The target, a DNA methylase from Skunavirus: MRSVTYKDKYIVYEDGNVYSLSKNKMMEPTLQKNGYYKIYICNKNTWLHRFIMEAFNGKSDLTVDHIDGNVQNNNLSNLEYVTQAENTRRMFERVGTAHLKNNFNGEIYGCKKLVYKGLKFNSINELARKMGLNRKTVKNRIKKGILNVEFEG

The starting binder, a nanobody: QVQLQESGGGLVQPGGSLRLSCAASGSISSIIVMGWYRQAPGKQREQVATITSNDITNYADSVKGRFTISRDNAKNTVYLQMNSLKPEDTAVYYCNARQGYRGGRLEESWGQGTQVTVSS

Co-folded model of the target and the binder:
């Protein structure tokens, strides 16, 4: 199994496991409420998928995406640096564009149009429906900066 | 699943030597670290020596310089060479293999244990 050494302190394996050289143990990932794993590396909790990708392929300003859509699958082969637009397109493919035929026009009053991952939406409600998520969940993720959207006028 | 079979324990006089073997079978390509642990009567199980898939070794302070962990990849076997044995080394020695975390759980396997007794 392929591995790399990180800062002479950790061995990072391509299946997403991390061994600590200073502690002589497997580092335990911690499941977060949003379904992603974090890991304690160099006195800091960090997102596991980002850490794995950066350890093997270096840092990038691009987003790290889970190719199969399973955010708990942190095998290196399931990780890719992608633009925000490409990440949005893949998200829609996973949640199914077949639901577009059942979408209602969003109300224009009080609803701001938005762009997410390079795609336009009439409202947060429309984005939530297409993601297969509750509206409150999507709004919270936007407020926390987990989902990056651009609002239009 | 990984199965572990230990051998090489026994009775030895102080200053003597023993070589423990641990043969691994099953899903062995996923093993990240193997090692030896020991437990004396009334004591907690303690780590003795470990070796990673990258051949990085670690030893308990009480055995440094006397014990050597090694592996033979062709036989999927890990060895513990124990030299200059002391009565304090008397314990049941257990082989351990760790495949890592899967779904938030540590996947590991233990051998049945082999008795090492150092006595006059």

The site is built from target strands carrying I11, Y13, N17, Y19, N24, M26 and Y37, and loops carrying M1, D15, L21 and M27 to P29. The nanobody meets it with all three binding loops: CDR1, CDR2 and CDR3. Residues are numbered sequentially along each chain, not by an antibody scheme.

No lab measurement is involved: every structure and every effect is a computer prediction. Each candidate makes one replacement in the current lead, the best binder so far.

What does N58R do in the binder's CDR2?

Prediction: The modelled interaction gets much weaker. N58 rests against target N24 and hydrogen bonds to it, whereas with arginine the binder cannot be placed reliably. The long, charged side chain may overshoot a partner that suits a short amide.

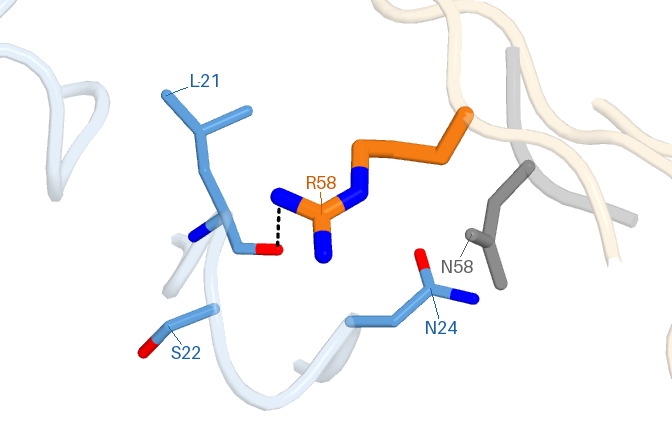
N58R beside target L21, S22 and N24, with the old side chain gray, the new one orange and target residues blue. Only one of the repeated predictions is pictured each time, with dashes for its possible hydrogen bonds; the discussion ignores those that don't recur across predictions.

How does R102H fare in CDR3?

Prediction: This candidate is expected to bind more tightly, and it becomes the current lead. R102 has no lasting contact with the target, while histidine brushes target D15 and N17. The compact ring may fit this edge better, though such light contact does not fully explain the gain.

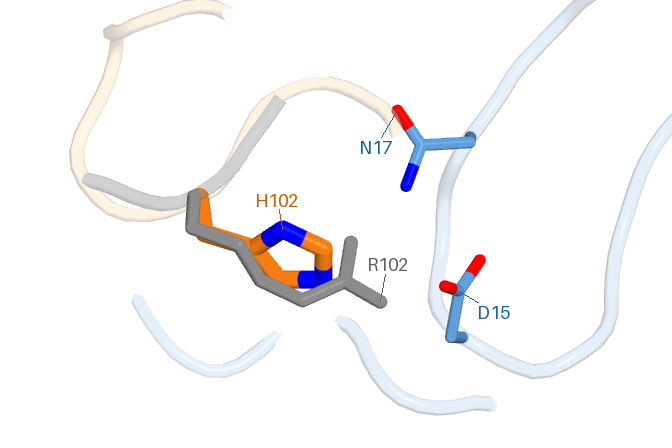
R102H with target D15 and N17.

With H102 carried forward, what happens with Y101D next door?

Prediction: The complex is strongly destabilized. Y101 lies across target M26, M27, E28 and P29 and makes a backbone hydrogen bond to N17. The aspartate variant has no dependable binding position, plausibly because it loses the broad ring and brings a negative charge near target E28.

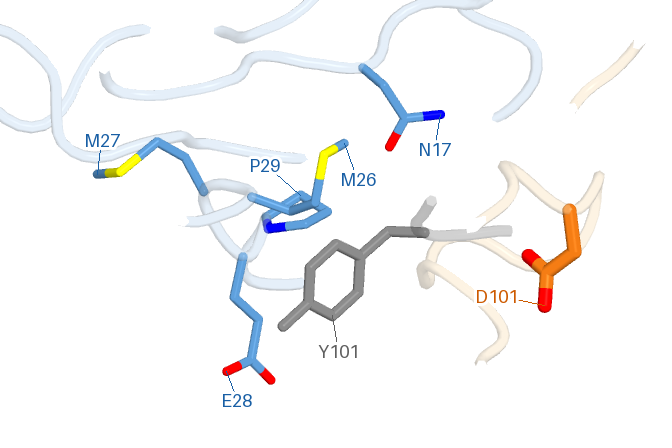
Y101D laid onto the lead's pose, with target N17 and M26 to P29.

What about G103R, further along CDR3?

Prediction: Modelled binding stays about the same, so the current lead keeps G103. Glycine and arginine both only graze target Y37, suggesting that the added side chain finds little to hold. Elsewhere, binder N54 loses its hydrogen bond to target Y13 with no evident net cost.

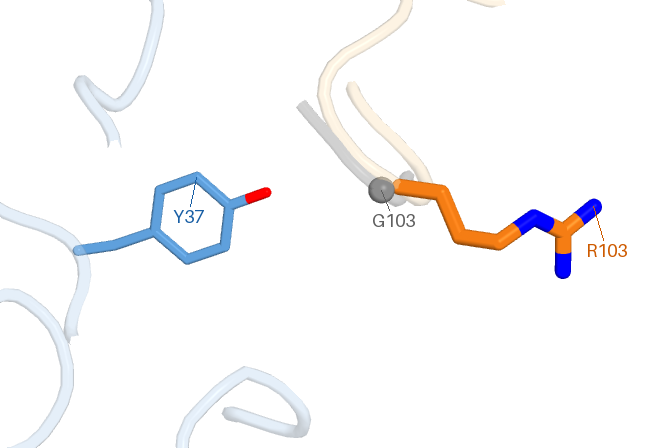
G103R beside target Y37.

How does G104W affect the same loop?

Prediction: The candidate is computed to bind far more weakly. G104 skims target Y37 in the current lead, and tryptophan makes only faint contact with target E28 and Y37. These contacts do not explain the drop; perhaps the loop needs a bend that glycine adopts more easily.

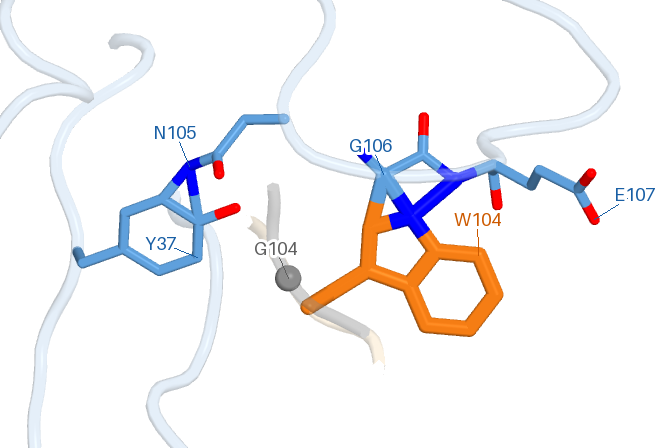
G104W near target Y37 and N105 to E107, with the old binder laid onto the new pose.

Back at the preceding glycine, what does G103T do?

Prediction: It greatly destabilizes the modelled complex. The glancing contact with target Y37 gives way to an uncertain placement of the whole binder. Since arginine is tolerated here, size alone is an unlikely cause; threonine's branching next to the backbone may restrict the loop.

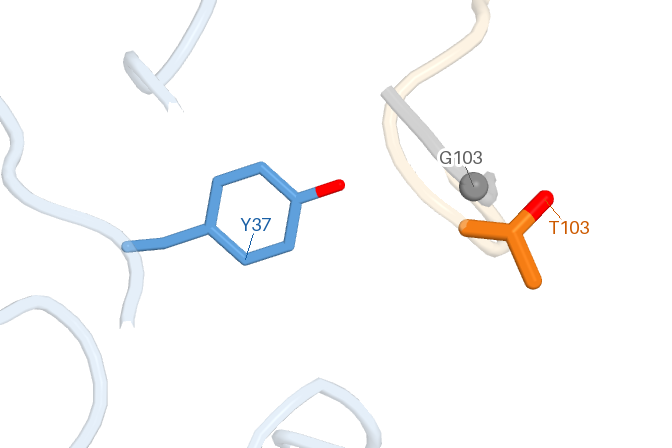
G103T beside target Y37.

What follows from Y101L in CDR3?

Prediction: Much weaker binding is expected. Tyrosine covers target M26 to P29, but no convincing complex emerges with leucine. Taken with the aspartate result, this suggests that the position needs a broad, flat ring and that being hydrophobic is not enough.

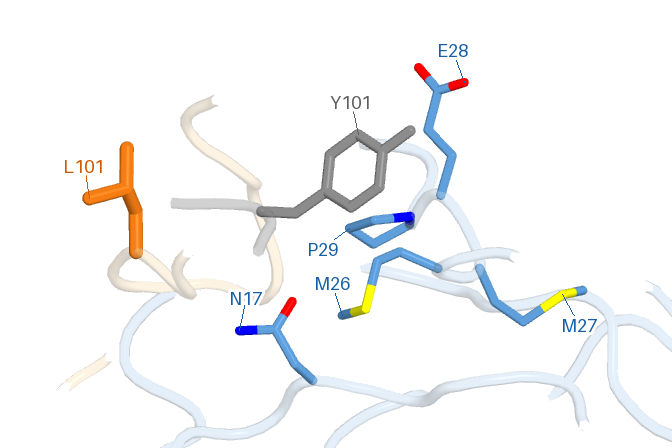
Y101L laid onto the lead's pose, with target N17 and M26 to P29.

How does CDR2 respond to T52Y?

Prediction: The modelled interaction gets weaker. T52 sits against target Y19. With tyrosine the binder docks differently, and the new residue meets target Y13, D15, N17 and M26, hydrogen bonding to D15. The ring is probably too large for the original arrangement, and its new contacts apparently do not make up for the shift.

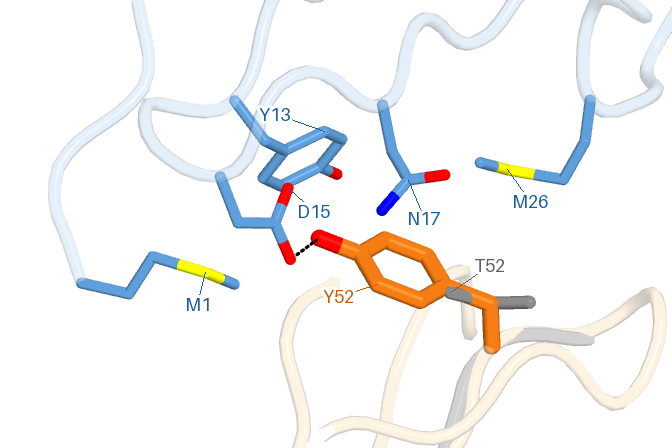
T52Y with target Y13, D15, N17 and M26, the old binder laid onto the new pose.

What does I32E do in CDR1?

Prediction: This candidate is modelled to bind far more weakly. I32 nestles among target M1, Y13, N17 and M26, while glutamate leaves the binder's position unresolved. Its charge may be repelled by nearby target D15, and it offers less nonpolar surface to the methionines.

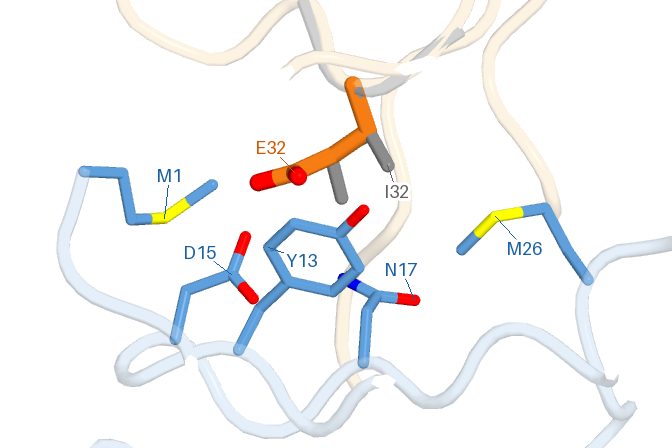
I32E laid onto the lead's pose, with target M1, Y13, D15, N17 and M26.

And I32Y at the same position?

Prediction: A large destabilization is computed. In place of isoleucine's fit against target Y13, M26 and their neighbours, there is no trustworthy docking. A rigid aromatic ring may be too wide for this spot.

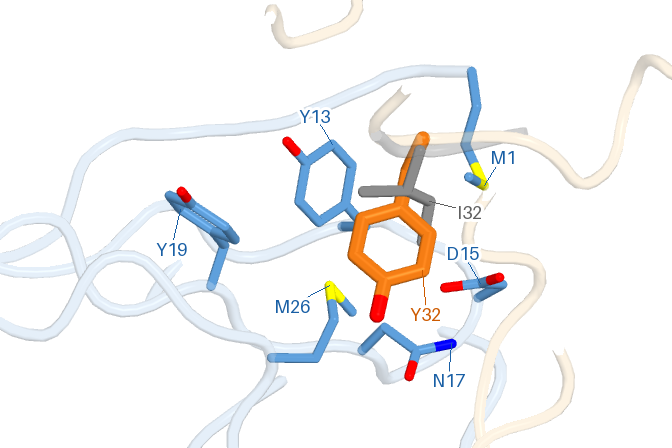
I32Y laid onto the lead's pose, with target Y13, D15, Y19 and M26.

What is the effect of I56Y in CDR2?

Prediction: The interaction weakens sharply in the model. I56 touches target I11 and L21, a natural match of aliphatic side chains. The tyrosine variant cannot be positioned with any certainty, perhaps because its ring crowds that small hydrophobic patch.

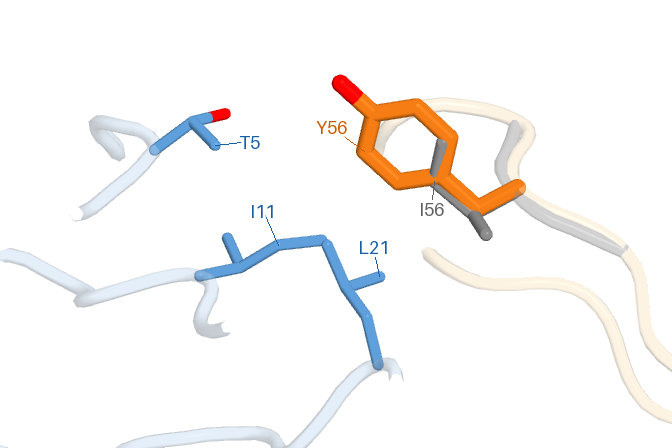
I56Y laid onto the lead's pose, with target T5, I11 and L21.

How does T52N compare with the current lead?

Prediction: It is expected to bind much more weakly. Threonine's firm contact with target Y19 becomes a loose association with I11, Y13 and Y19. Binder N58 also loses its hydrogen bond to target N24, and binder Y101 its packing against target M26 and M27. With tyrosine also unfavorable, threonine's compact, partly nonpolar shape seems to help seat the whole interface.

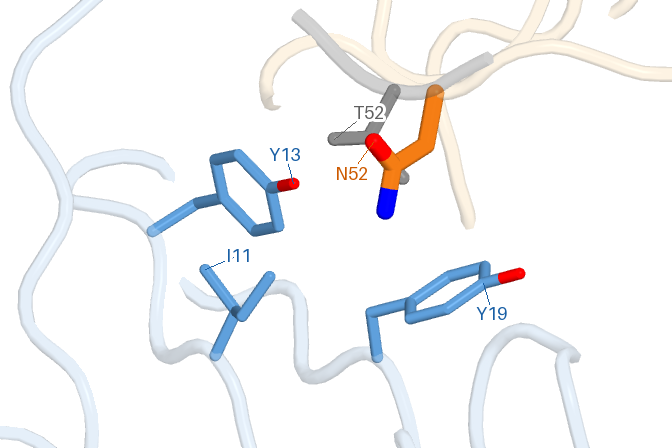
T52N with target I11, Y13 and Y19.

What happens with G100L in CDR3?

Prediction: The modelled complex becomes far less stable. G100 lies just within reach of target N17 and M26, and with leucine no clear binding arrangement appears. A side chain here may obstruct the approach of the binder's neighbouring Y101.

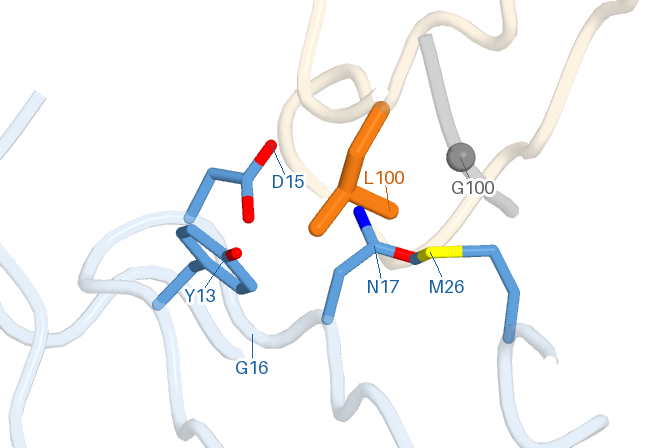
G100L laid onto the lead's pose, with target Y13, N17 and M26.

What does I32K do in CDR1?

Prediction: The candidate is computed to bind much more tightly, and it becomes the current lead. Lysine gives up isoleucine's contact with target M1 but keeps those with Y13, N17 and M26, adding a backbone hydrogen bond to Y13 and a salt bridge to D15. Its slender carbon chain probably stands in for isoleucine while its positive tip pairs with the acid, which also fits the glutamate result.

Elsewhere, binder R98 now leans on target M26 and hydrogen bonds to the backbone of target N24. Binder N54 loses its contacts with target S3, I11 and Y13, so these appear dispensable.

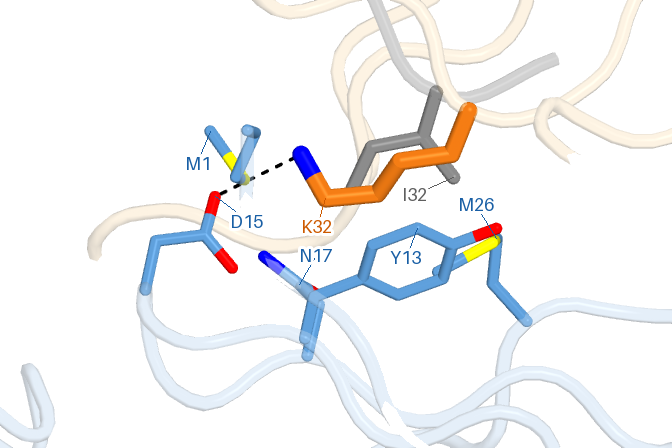
I32K among target M1, Y13, D15, N17 and M26.

With K32 and H102 both in place, how does Y101D fare?

Prediction: The modelled interaction again gets much weaker. Y101 still spans target M26 to P29 in the current lead, and aspartate leaves the docking in doubt. The new salt bridge apparently cannot substitute for that ring.

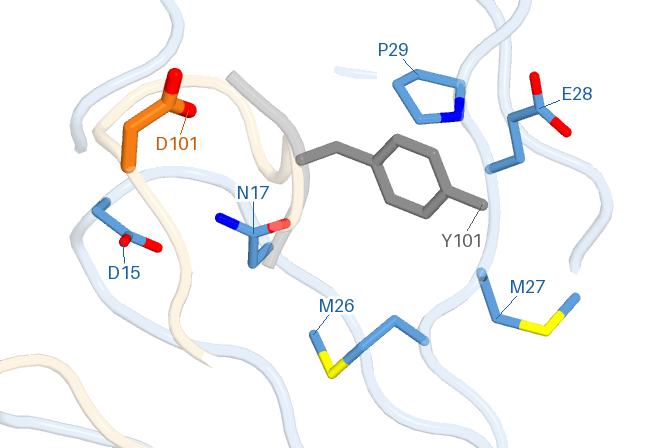
Y101D laid onto the lead's pose, with target D15, N17 and M26 to P29.

What about K32F?

Prediction: It is expected to destabilize the complex greatly. Phenylalanine contacts target M1, Y13, D15, N17 and M26, and binder N54 regains its hydrogen bond to target S3. However, lysine's salt bridge and backbone hydrogen bond are gone. Matching the charge of target D15 seems to matter more than filling the space beside it.

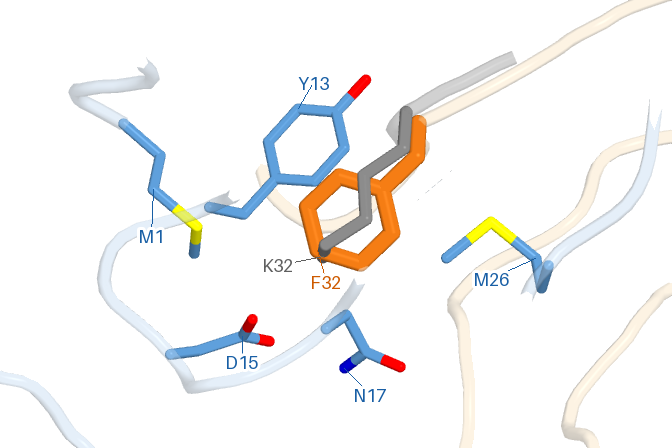
K32F among target M1, Y13, D15, N17 and M26.

How does G100Y affect CDR3?

Prediction: Computed binding is far weaker. Glycine lightly meets target N17 and M26, whereas the tyrosine variant has no credible placement. As with leucine, the likely trouble is too little room or lost backbone flexibility.

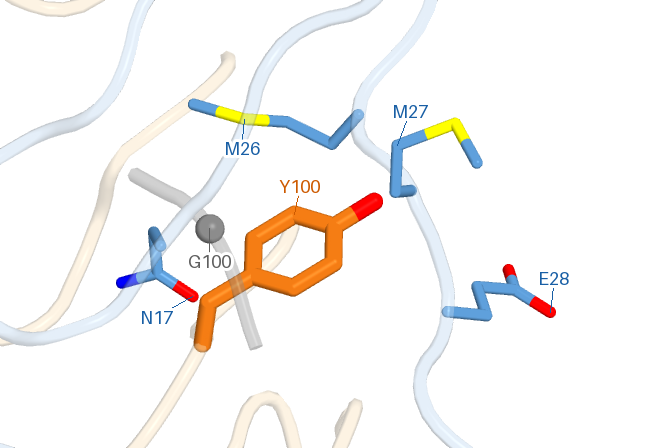
G100Y with target N17, M26, M27 and E28.

What does Y101L do alongside binder K32?

Prediction: This candidate is modelled to bind much more weakly. Without tyrosine's ring over target M26 to P29, the binder's position is again uncertain. The same result in both backgrounds supports the idea that this surface prefers an aromatic side chain.

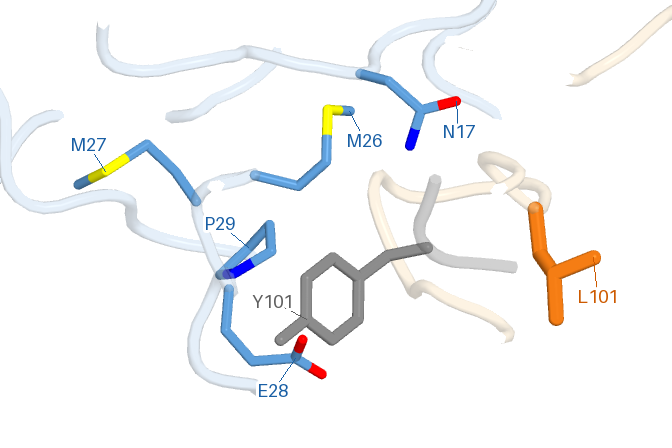
Y101L laid onto the lead's pose, with target N17 and M26 to P29.

Which design comes out best overall?

The nanobody carrying R102H and I32K is predicted to bind much more tightly than the starting binder, and its interface is modelled with confidence.

Its sequence: QVQLQESGGGLVQPGGSLRLSCAASGSISSIKVMGWYRQAPGKQREQVATITSNDITNYADSVKGRFTISRDNAKNTVYLQMNSLKPEDTAVYYCNARQGYHGGRLEESWGQGTQVTVSS

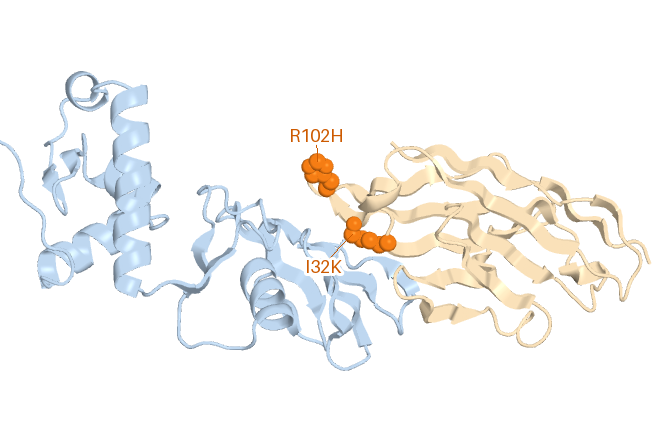
The final complex, with the target pale blue, the binder pale orange and the side chains from I32K and R102H as orange spheres.

What does this target want from a binder?

The predictions favor two anchors. One is a slender, positive side chain at binder position 32, where lysine lies along target Y13, N17 and M26 and pairs with D15. The other is tyrosine at binder position 101, spread over target M26 to P29.

Around them, the predictions favor modest side chains in CDR2: T52 against target I11 and Y19, I56 against target L21, and N58 against target N24. In CDR3 they prefer histidine to arginine at 102 and keep glycine at 100 and 104, while 103 accepts glycine or arginine. Binder V33, S53, R98 and L106 also contact the target, but no candidate tests them.

The predictions argue against acidic or aromatic residues at binder position 32, aspartate or leucine at 101, bulk at 100 and 104, threonine at 103, and the larger side chains tried at 52, 56 and 58.